# Fitting a nanobody to a Leviviricetes coat protein

This site on a Leviviricetes coat protein mixes oily side chains with acidic and basic ones across strands and loops. A binder has to cover the nonpolar surface while offering partners to the polar groups it takes out of water.

Target: MAIGDPITFAYDGANITLNRTGWGSYSSVYEGVATGLALKLSFKHTIPAIGADGESHLVRLDVDHFDTTTLAFLRRTSAWISTRTDGLPQDNENSEDAMEALVDFLTDGNITKVVGRQS

Starting nanobody: QVQLQESGGGLVQAGGSLRLSCAASRSLSDDVIYNWYRQPPGMQRELVATIAGSLFTRYADSVKGRFTISRDRARNTVYLQMNSLKPEDTGVYYCNAIEPDEDGRSYSEYWGQGTQVTVSS

Predicted structure:
Amino acid sequence: MAIGDPITFAYDGANITLNRTGWGSYSSVYEGVATGLALKLSFKHTIPAIGADGESHLVRLDVDHFDTTTLAFLRRTSAWISTRTDGLPQDNENSEDAMEALVDFLTDGNITKVVGRQS
Amino acid sequence: QVQLQESGGGLVQAGGSLRLSCAASRSLSDDVIYNWYRQPPGMQRELVATIAGSLFTRYADSVKGRFTISRDRARNTVYLQMNSLKPEDTGVYYCNAIEPDEDGRSYSEYWGQGTQVTVSS
């Protein structure tokens, strides 16, 4: 099942339209804009040869912040989640289970603790 | 190391047009942020236009509607189309690129040597 184009992406309480601006056999890039912000959502996959291990999947958000008065670039904030399976057999269900578990753990409260330097 | 080379500057009469080019010596990342700055005679350098990714462009109020920044990824080149030029647009125009690293902890910044734009009345 393919990721749509465009997609609606919630960021900081607002919906931002992300448009696909790049793609390859195992990758795609979606971009959107808001006041002083340039957003990029990237998908990247490593698909091993038949009989090999190391299948991986990445979803990454990059947010570039710009001063709205001077226009200057200020900073980039990035976050990502990925899966990788080493060993055989390669099984999408295991990748799904691991990612779901991590996403379920990352409630609003736990996200606040992580970025608050708690472990 | 990245070299940025500007071209397209020169003398033009008010109301005319110029197109500045800035060629990078290698392919920069898709994340690169390109800027055009200008330094009018006797004044401080000011940011004129910025482009980030495929969709984000911003312009100084003094050039909105007259200037357009664009990027040609295949040619590793960023452009500044300058229309309806005024004597106030006179100055040295500098290309600037900010290339963030993959993890966002640092970036490399590159500057061109500048190209003179003179708009006569």

All structures here are predicted, and changes in binding reflect how a model rates each interface, not measurements. Numbering runs sequentially along each chain, with no antibody scheme. Every swap is in the nanobody, and each mutant is built on and compared with the working design, the best so far.

## 1. Positions 55 and 59

In CDR2, L55 lies against target T21 and E31, while Y59 grazes target L71. What follows from L to T at position 55 and Y to V at position 59?

The mutant ranks lower. T55 hydrogen-bonds to E31 but loses the leucine's packing, possibly a poor trade, though V59 may contribute.

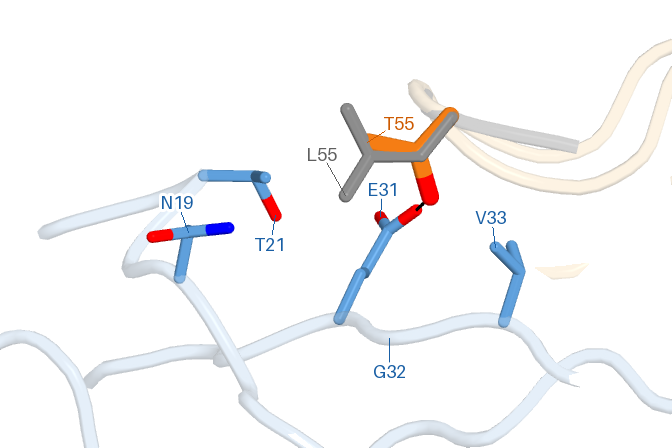
L to T at position 55 beside target T21 and E31, with the old side chain gray, the new one orange and target residues blue. In every panel, a dashed line is a polar contact in that particular model; some don't hold up in repeat predictions, and the text doesn't count them.

## 2. Positions 56 and 58

Binder F56 nestles among target V33, L37, A38 and F66, and binder R58 rests on target L71. How do F to L at position 56 and R to S at position 58 fare?

Computed binding drops sharply, and no reliable pose emerges. The smaller side chains may leave this nonpolar patch poorly covered.

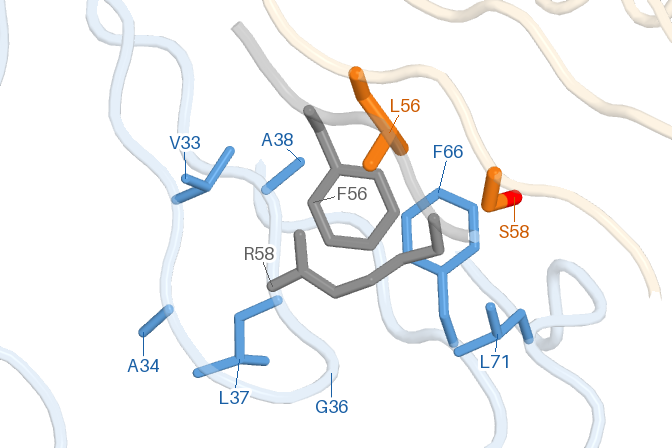
F to L at position 56 and R to S at position 58, near target V33, F66 and L71.

## 3. Positions 54, 55 and 59

Binder S54 and L55 both contact target T21 and E31, with S54 hydrogen-bonding to E31; binder Y59 skims target L71. What about S to V at position 54, L to A at position 55 and Y to F at position 59?

This combination ranks far lower. Lost leucine packing could matter, but without a dependable pose the cause stays open.

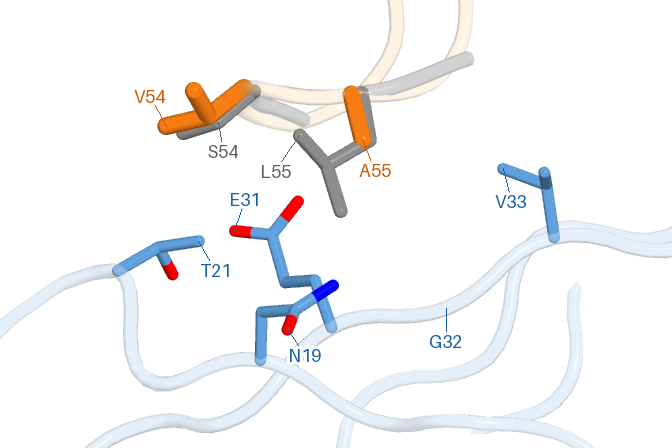
S to V at position 54 and L to A at position 55, near target T21 and E31.

## 4. Positions 54, 59 and 98

Binder S54 bonds to target E31, Y59 brushes target L71, and I98 in CDR3 meets target F73. What comes of S to M at position 54, Y to L at position 59 and I to T at position 98?

Computed binding goes down. M54 keeps only the backbone bond to E31, and T98 makes no stable contact. Losing nonpolar contact with F73 may outweigh new contacts elsewhere with target G36 and T21.

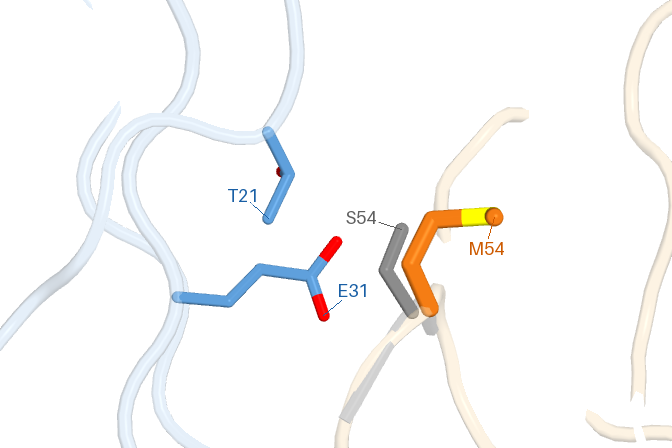
S to M at position 54, beside target T21 and E31.

## 5. Positions 50 and 56

Binder T50 hardly reaches target F66 and L71, while F56 occupies the patch around target V33. Where do T to N at position 50 and F to Y at position 56 lead?

The mutant ranks higher and becomes the working design. N50 hydrogen-bonds to the L71 backbone, Y56 retains the ring's contacts, and framework L47 gains target A72. The amide's new bond is a plausible cause, but neither swap is isolated.

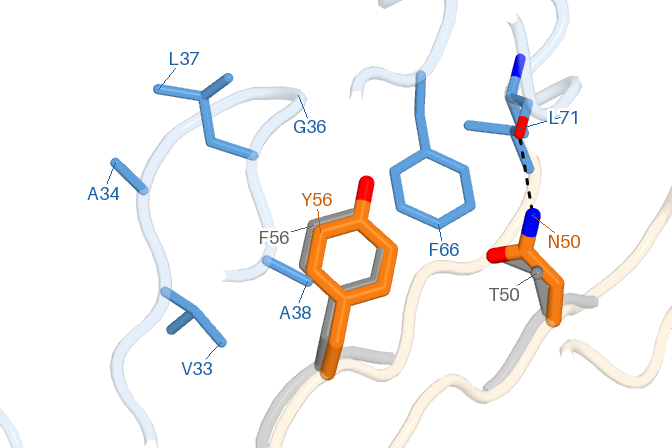
T to N at position 50 and F to Y at position 56, near target V33, F66 and L71.

## 6. Positions 54 and 56

Binder S54 touches target T21 and E31, and Y56 covers the nonpolar patch. What happens with S to G at position 54 and Y to F at position 56?

Computed binding falls steeply, leaving the pose uncertain. Phenylalanine fits in the starting design, so glycine loosening CDR2 is a reasonable suspicion.

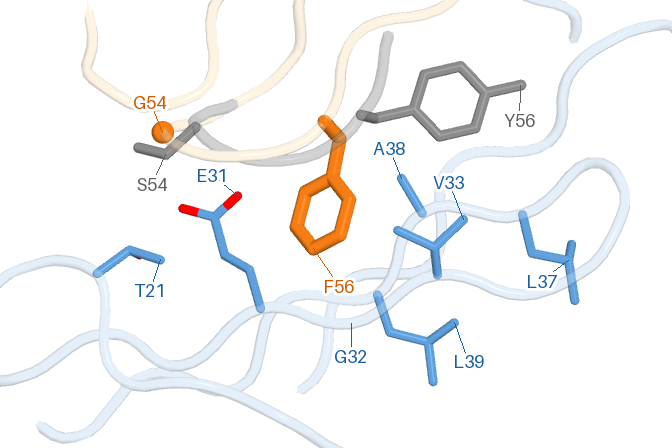
S to G at position 54 and Y to F at position 56, near target T21, E31 and V33.

## 7. Position 52

Binder A52 lightly touches target E31 and F66. How does A to V at position 52 compare?

It ranks lower. V52 presses on F66, but binder Y56 shifts from target L37 and A38 toward E31 and G32. The added bulk seems to displace the ring.

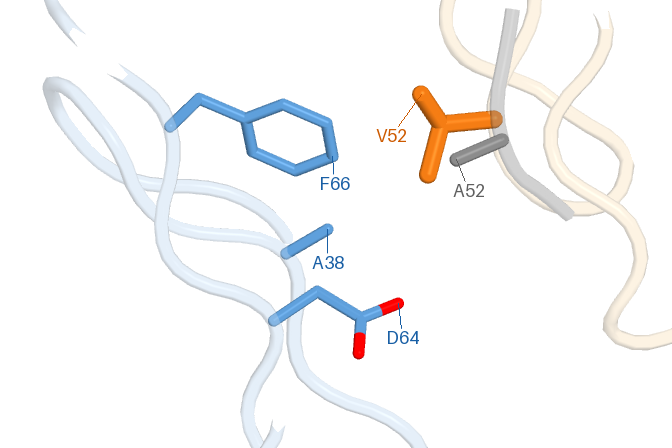
A to V at position 52, near target A38, D64 and F66.

## 8. Position 50

Binder N50 bonds to the backbone of target L71. What does N to Y at position 50 do?

The mutant ranks far lower and cannot be placed reliably. The ring probably crowds this spot while sacrificing the amide's bond.

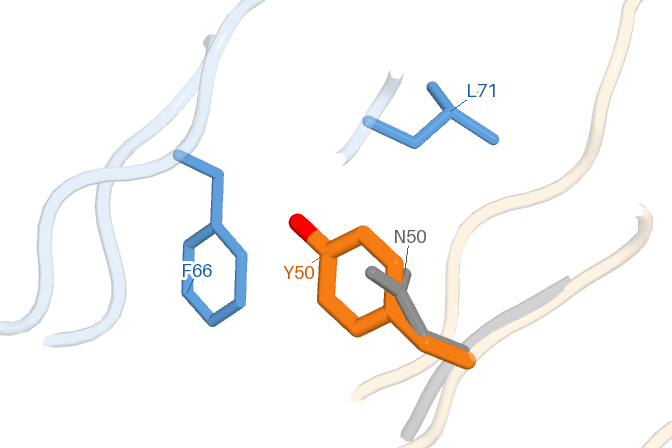
N to Y at position 50, overlaid on the earlier pose near target F66 and L71.

## 9. Position 33

In CDR1, I33 sits against target F66 and F73. Which way does I to M at position 33 move computed binding?

It goes down. M33 keeps both rings and reaches target D64, while binder L47 loses target A72. A compact, branched side chain may fit these aromatics better than a flexible one.

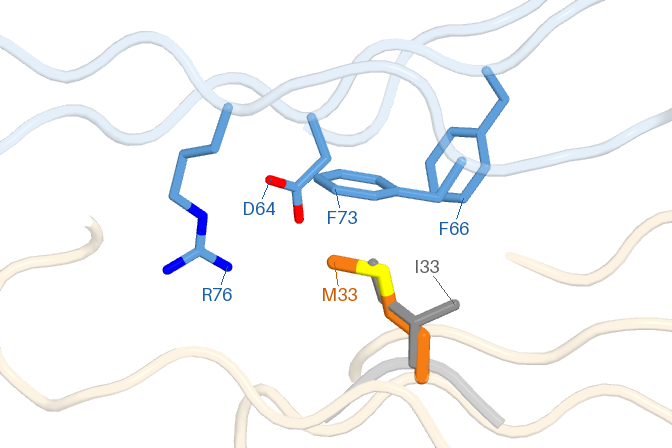
I to M at position 33, near target D64, F66 and F73.

## 10. Positions 50 and 56

Binder N50 bonds to target L71, and Y56 lies on the patch around target V33. What results from N to F at position 50 and Y to M at position 56?

A large fall in computed binding follows, with no trustworthy pose. Phenylalanine lacks the amide and methionine the flat ring, so either could be responsible.

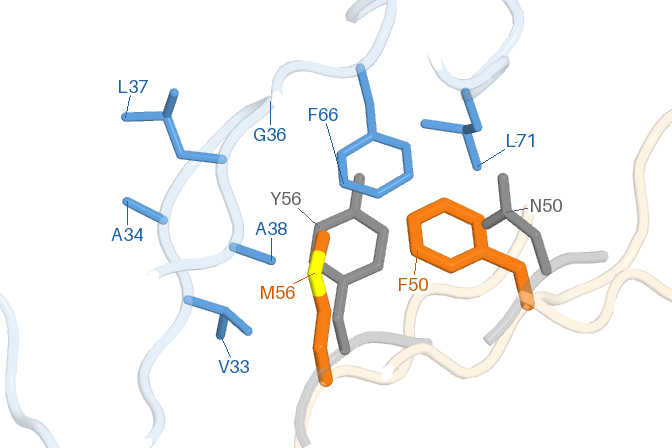
N to F at position 50 and Y to M at position 56, near target V33, F66 and L71.

## 11. Position 107

In CDR3, Y107 leans on target F73 and hydrogen-bonds to the backbone of target R76. How does Y to F at position 107 fare?

Computed binding goes up, and the swap is kept. F107 loses the bond but lies against both F73 and R76, while binder D31 is no longer close to target D62. Better ring packing and less repulsion between acids may explain the gain.

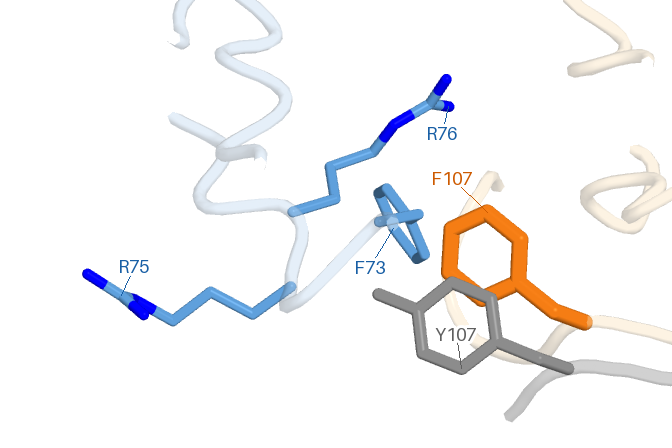
Y to F at position 107, beside target F73 and R76.

## 12. Position 98

Binder I98 contacts target F73. What changes with I to M at position 98?

The rank holds about level, so isoleucine stays. M98 only grazes F73, suggesting some tolerance for looser packing here.

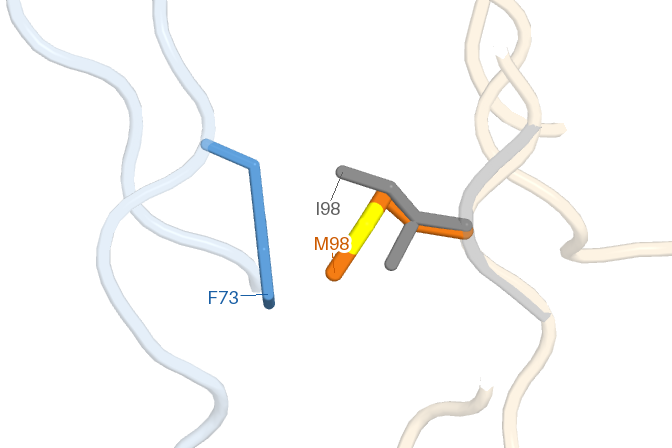
I to M at position 98, beside target F73.

## 13. Position 107

Binder F107 spans target F73 and R76. What is the effect of F to L at position 107?

This mutant ranks lower. L107 keeps F73 but loses R76, and binder D31 again nears target D62. Leucine appears too small to cover both partners.

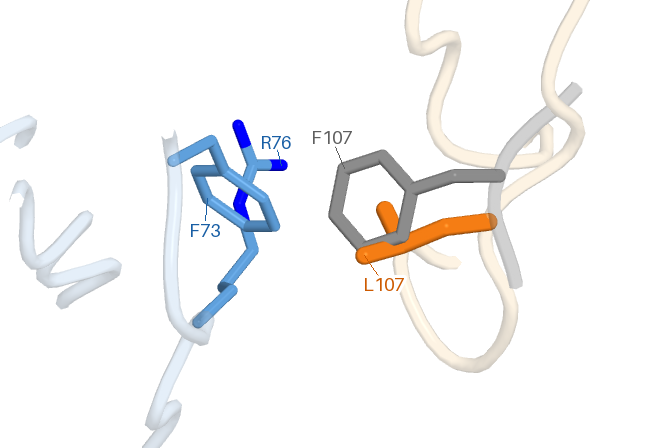
F to L at position 107, beside target F73 and R76.

## 14. Positions 50 and 55

Binder N50 bonds to target L71, and L55 covers target T21 and E31. What about N to W at position 50 and L to H at position 55?

Computed binding plunges, and the pose is unresolved. Crowding would fit the other rings tried at 50, though histidine may share the blame.

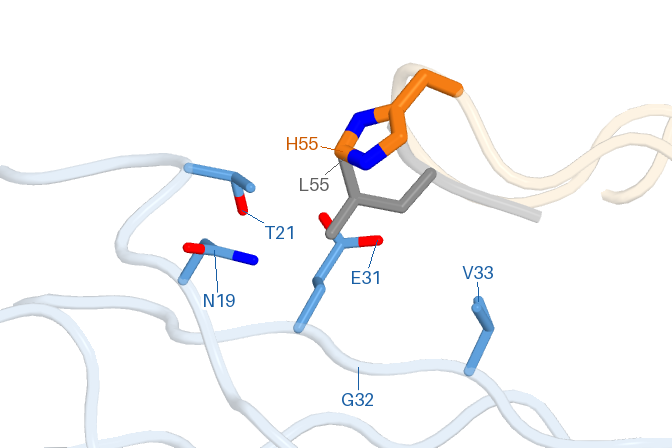
L to H at position 55, overlaid on the earlier pose near target T21 and E31.

## 15. Position 54

Binder S54 touches target T21 and bonds to target E31 through backbone and side chain. What does S to V at position 54 do alone?

Computed binding is essentially unchanged, and serine stays. V54 contacts both residues and keeps the backbone bond, so the hydroxyl looks dispensable.

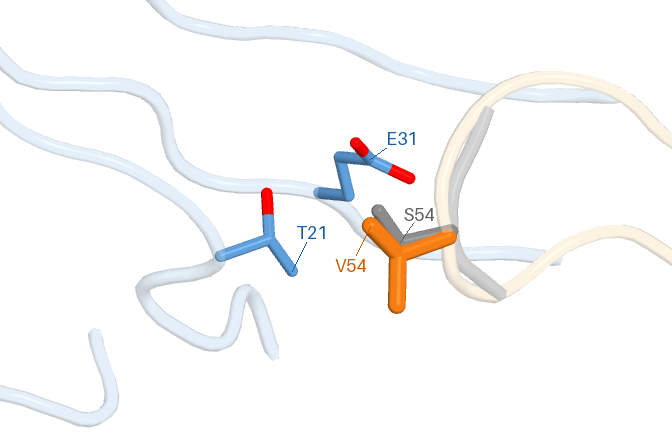
S to V at position 54, beside target T21 and E31.

## 16. Positions 54 and 104

Binder S54 meets target T21 and E31, while G104 skims target R60 and R76. How does S to V at position 54 fare with G to S at position 104?

The mutant ranks about the same and is not kept. V54 behaves as before, and S104 finds no lasting partner, apparently adding little.

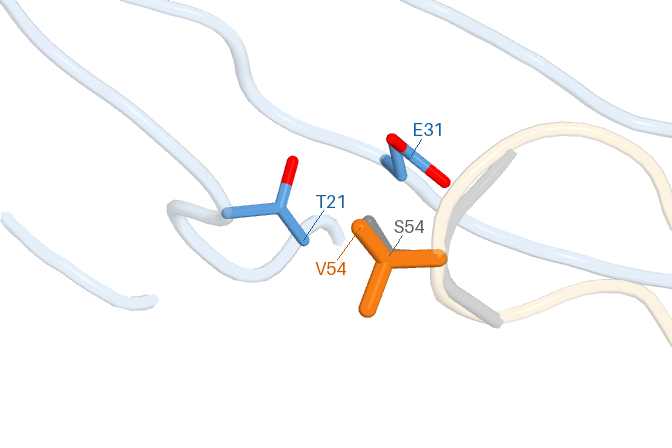
S to V at position 54, with target T21 and E31.

## 17. Positions 31 and 59

In CDR1, D31 forms salt bridges with target K40 and R76; binder Y59 brushes target L71. What follows from D to S at position 31 and Y to T at position 59?

Computed binding goes down. S31 makes hydrogen bonds in place of the salt bridges, and binder D103 loses its backbone bond to target R60. The missing charge is the likelier cause, although T59 is not excluded.

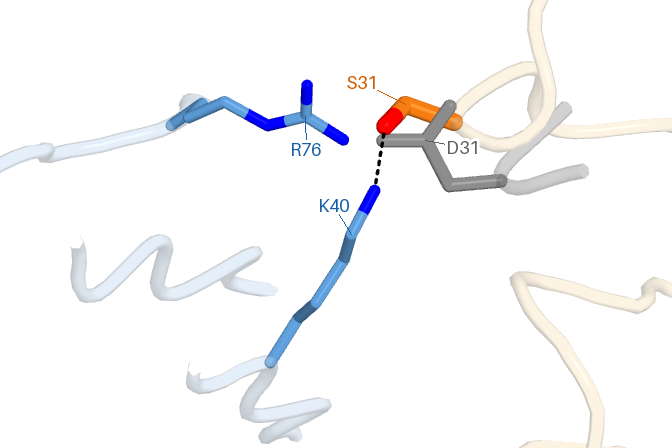
D to S at position 31, near target K40 and R76.

## 18. Positions 54, 98 and 105

Binder S54 meets target T21 and E31, I98 contacts target F73, and R105 scarcely reaches target W80. What comes of S to R at position 54, I to L at position 98 and R to F at position 105?

The mutant ranks higher, and all three swaps are kept. R54 retains T21 and the backbone bond to E31, L98 stays on F73, and F105 settles against target R60, though binder P100 loses target R76. A ring against arginine may add a cation–π attraction, but the credit cannot be divided.

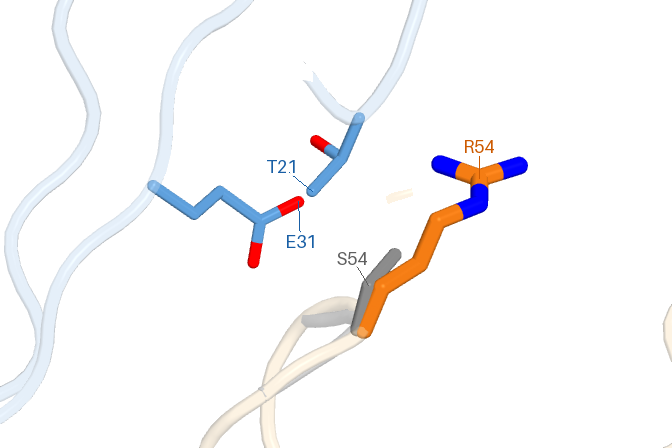
S to R at position 54, beside target T21 and E31.

## What this target wants

Mutant 18 is the best overall, ranking far above the start with a confidently predicted interface. It carries N50, R54, Y56, L98, F105 and F107.

Final nanobody: QVQLQESGGGLVQAGGSLRLSCAASRSLSDDVIYNWYRQPPGMQRELVANIAGRLYTRYADSVKGRFTISRDRARNTVYLQMNSLKPEDTGVYYCNALEPDEDGFSFSEYWGQGTQVTVSS

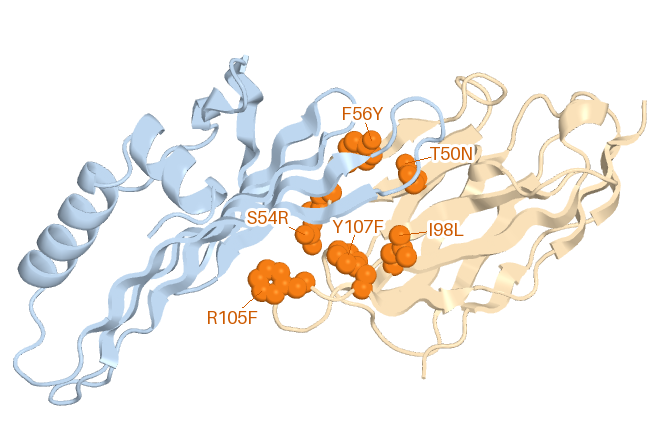
The final complex, with the target pale blue, the binder pale orange and side chains that differ from the start as orange spheres.

The predictions favor an aromatic ring at binder position 56 over target V33, L37, A38 and F66, and phenylalanine at 107 against target F73 and R76. Binder I33, L47, L55 and a nonpolar residue at 98 extend the packing, and F105 against target R60 may help.

Among polar contacts, they favor an acid at binder position 31 for target K40 and R76, and asparagine at 50 for the backbone of target L71. Position 54 bonds to target E31 through its backbone and accepts varied side chains.

The predictions disfavor rings at 50, extra bulk at 52, methionine at 33 and leucine at 107. On the less direct evidence of combined swaps, they also argue against glycine at 54, replacing L55, losing the ring at 56, threonine at 98 and removing the charge at 31.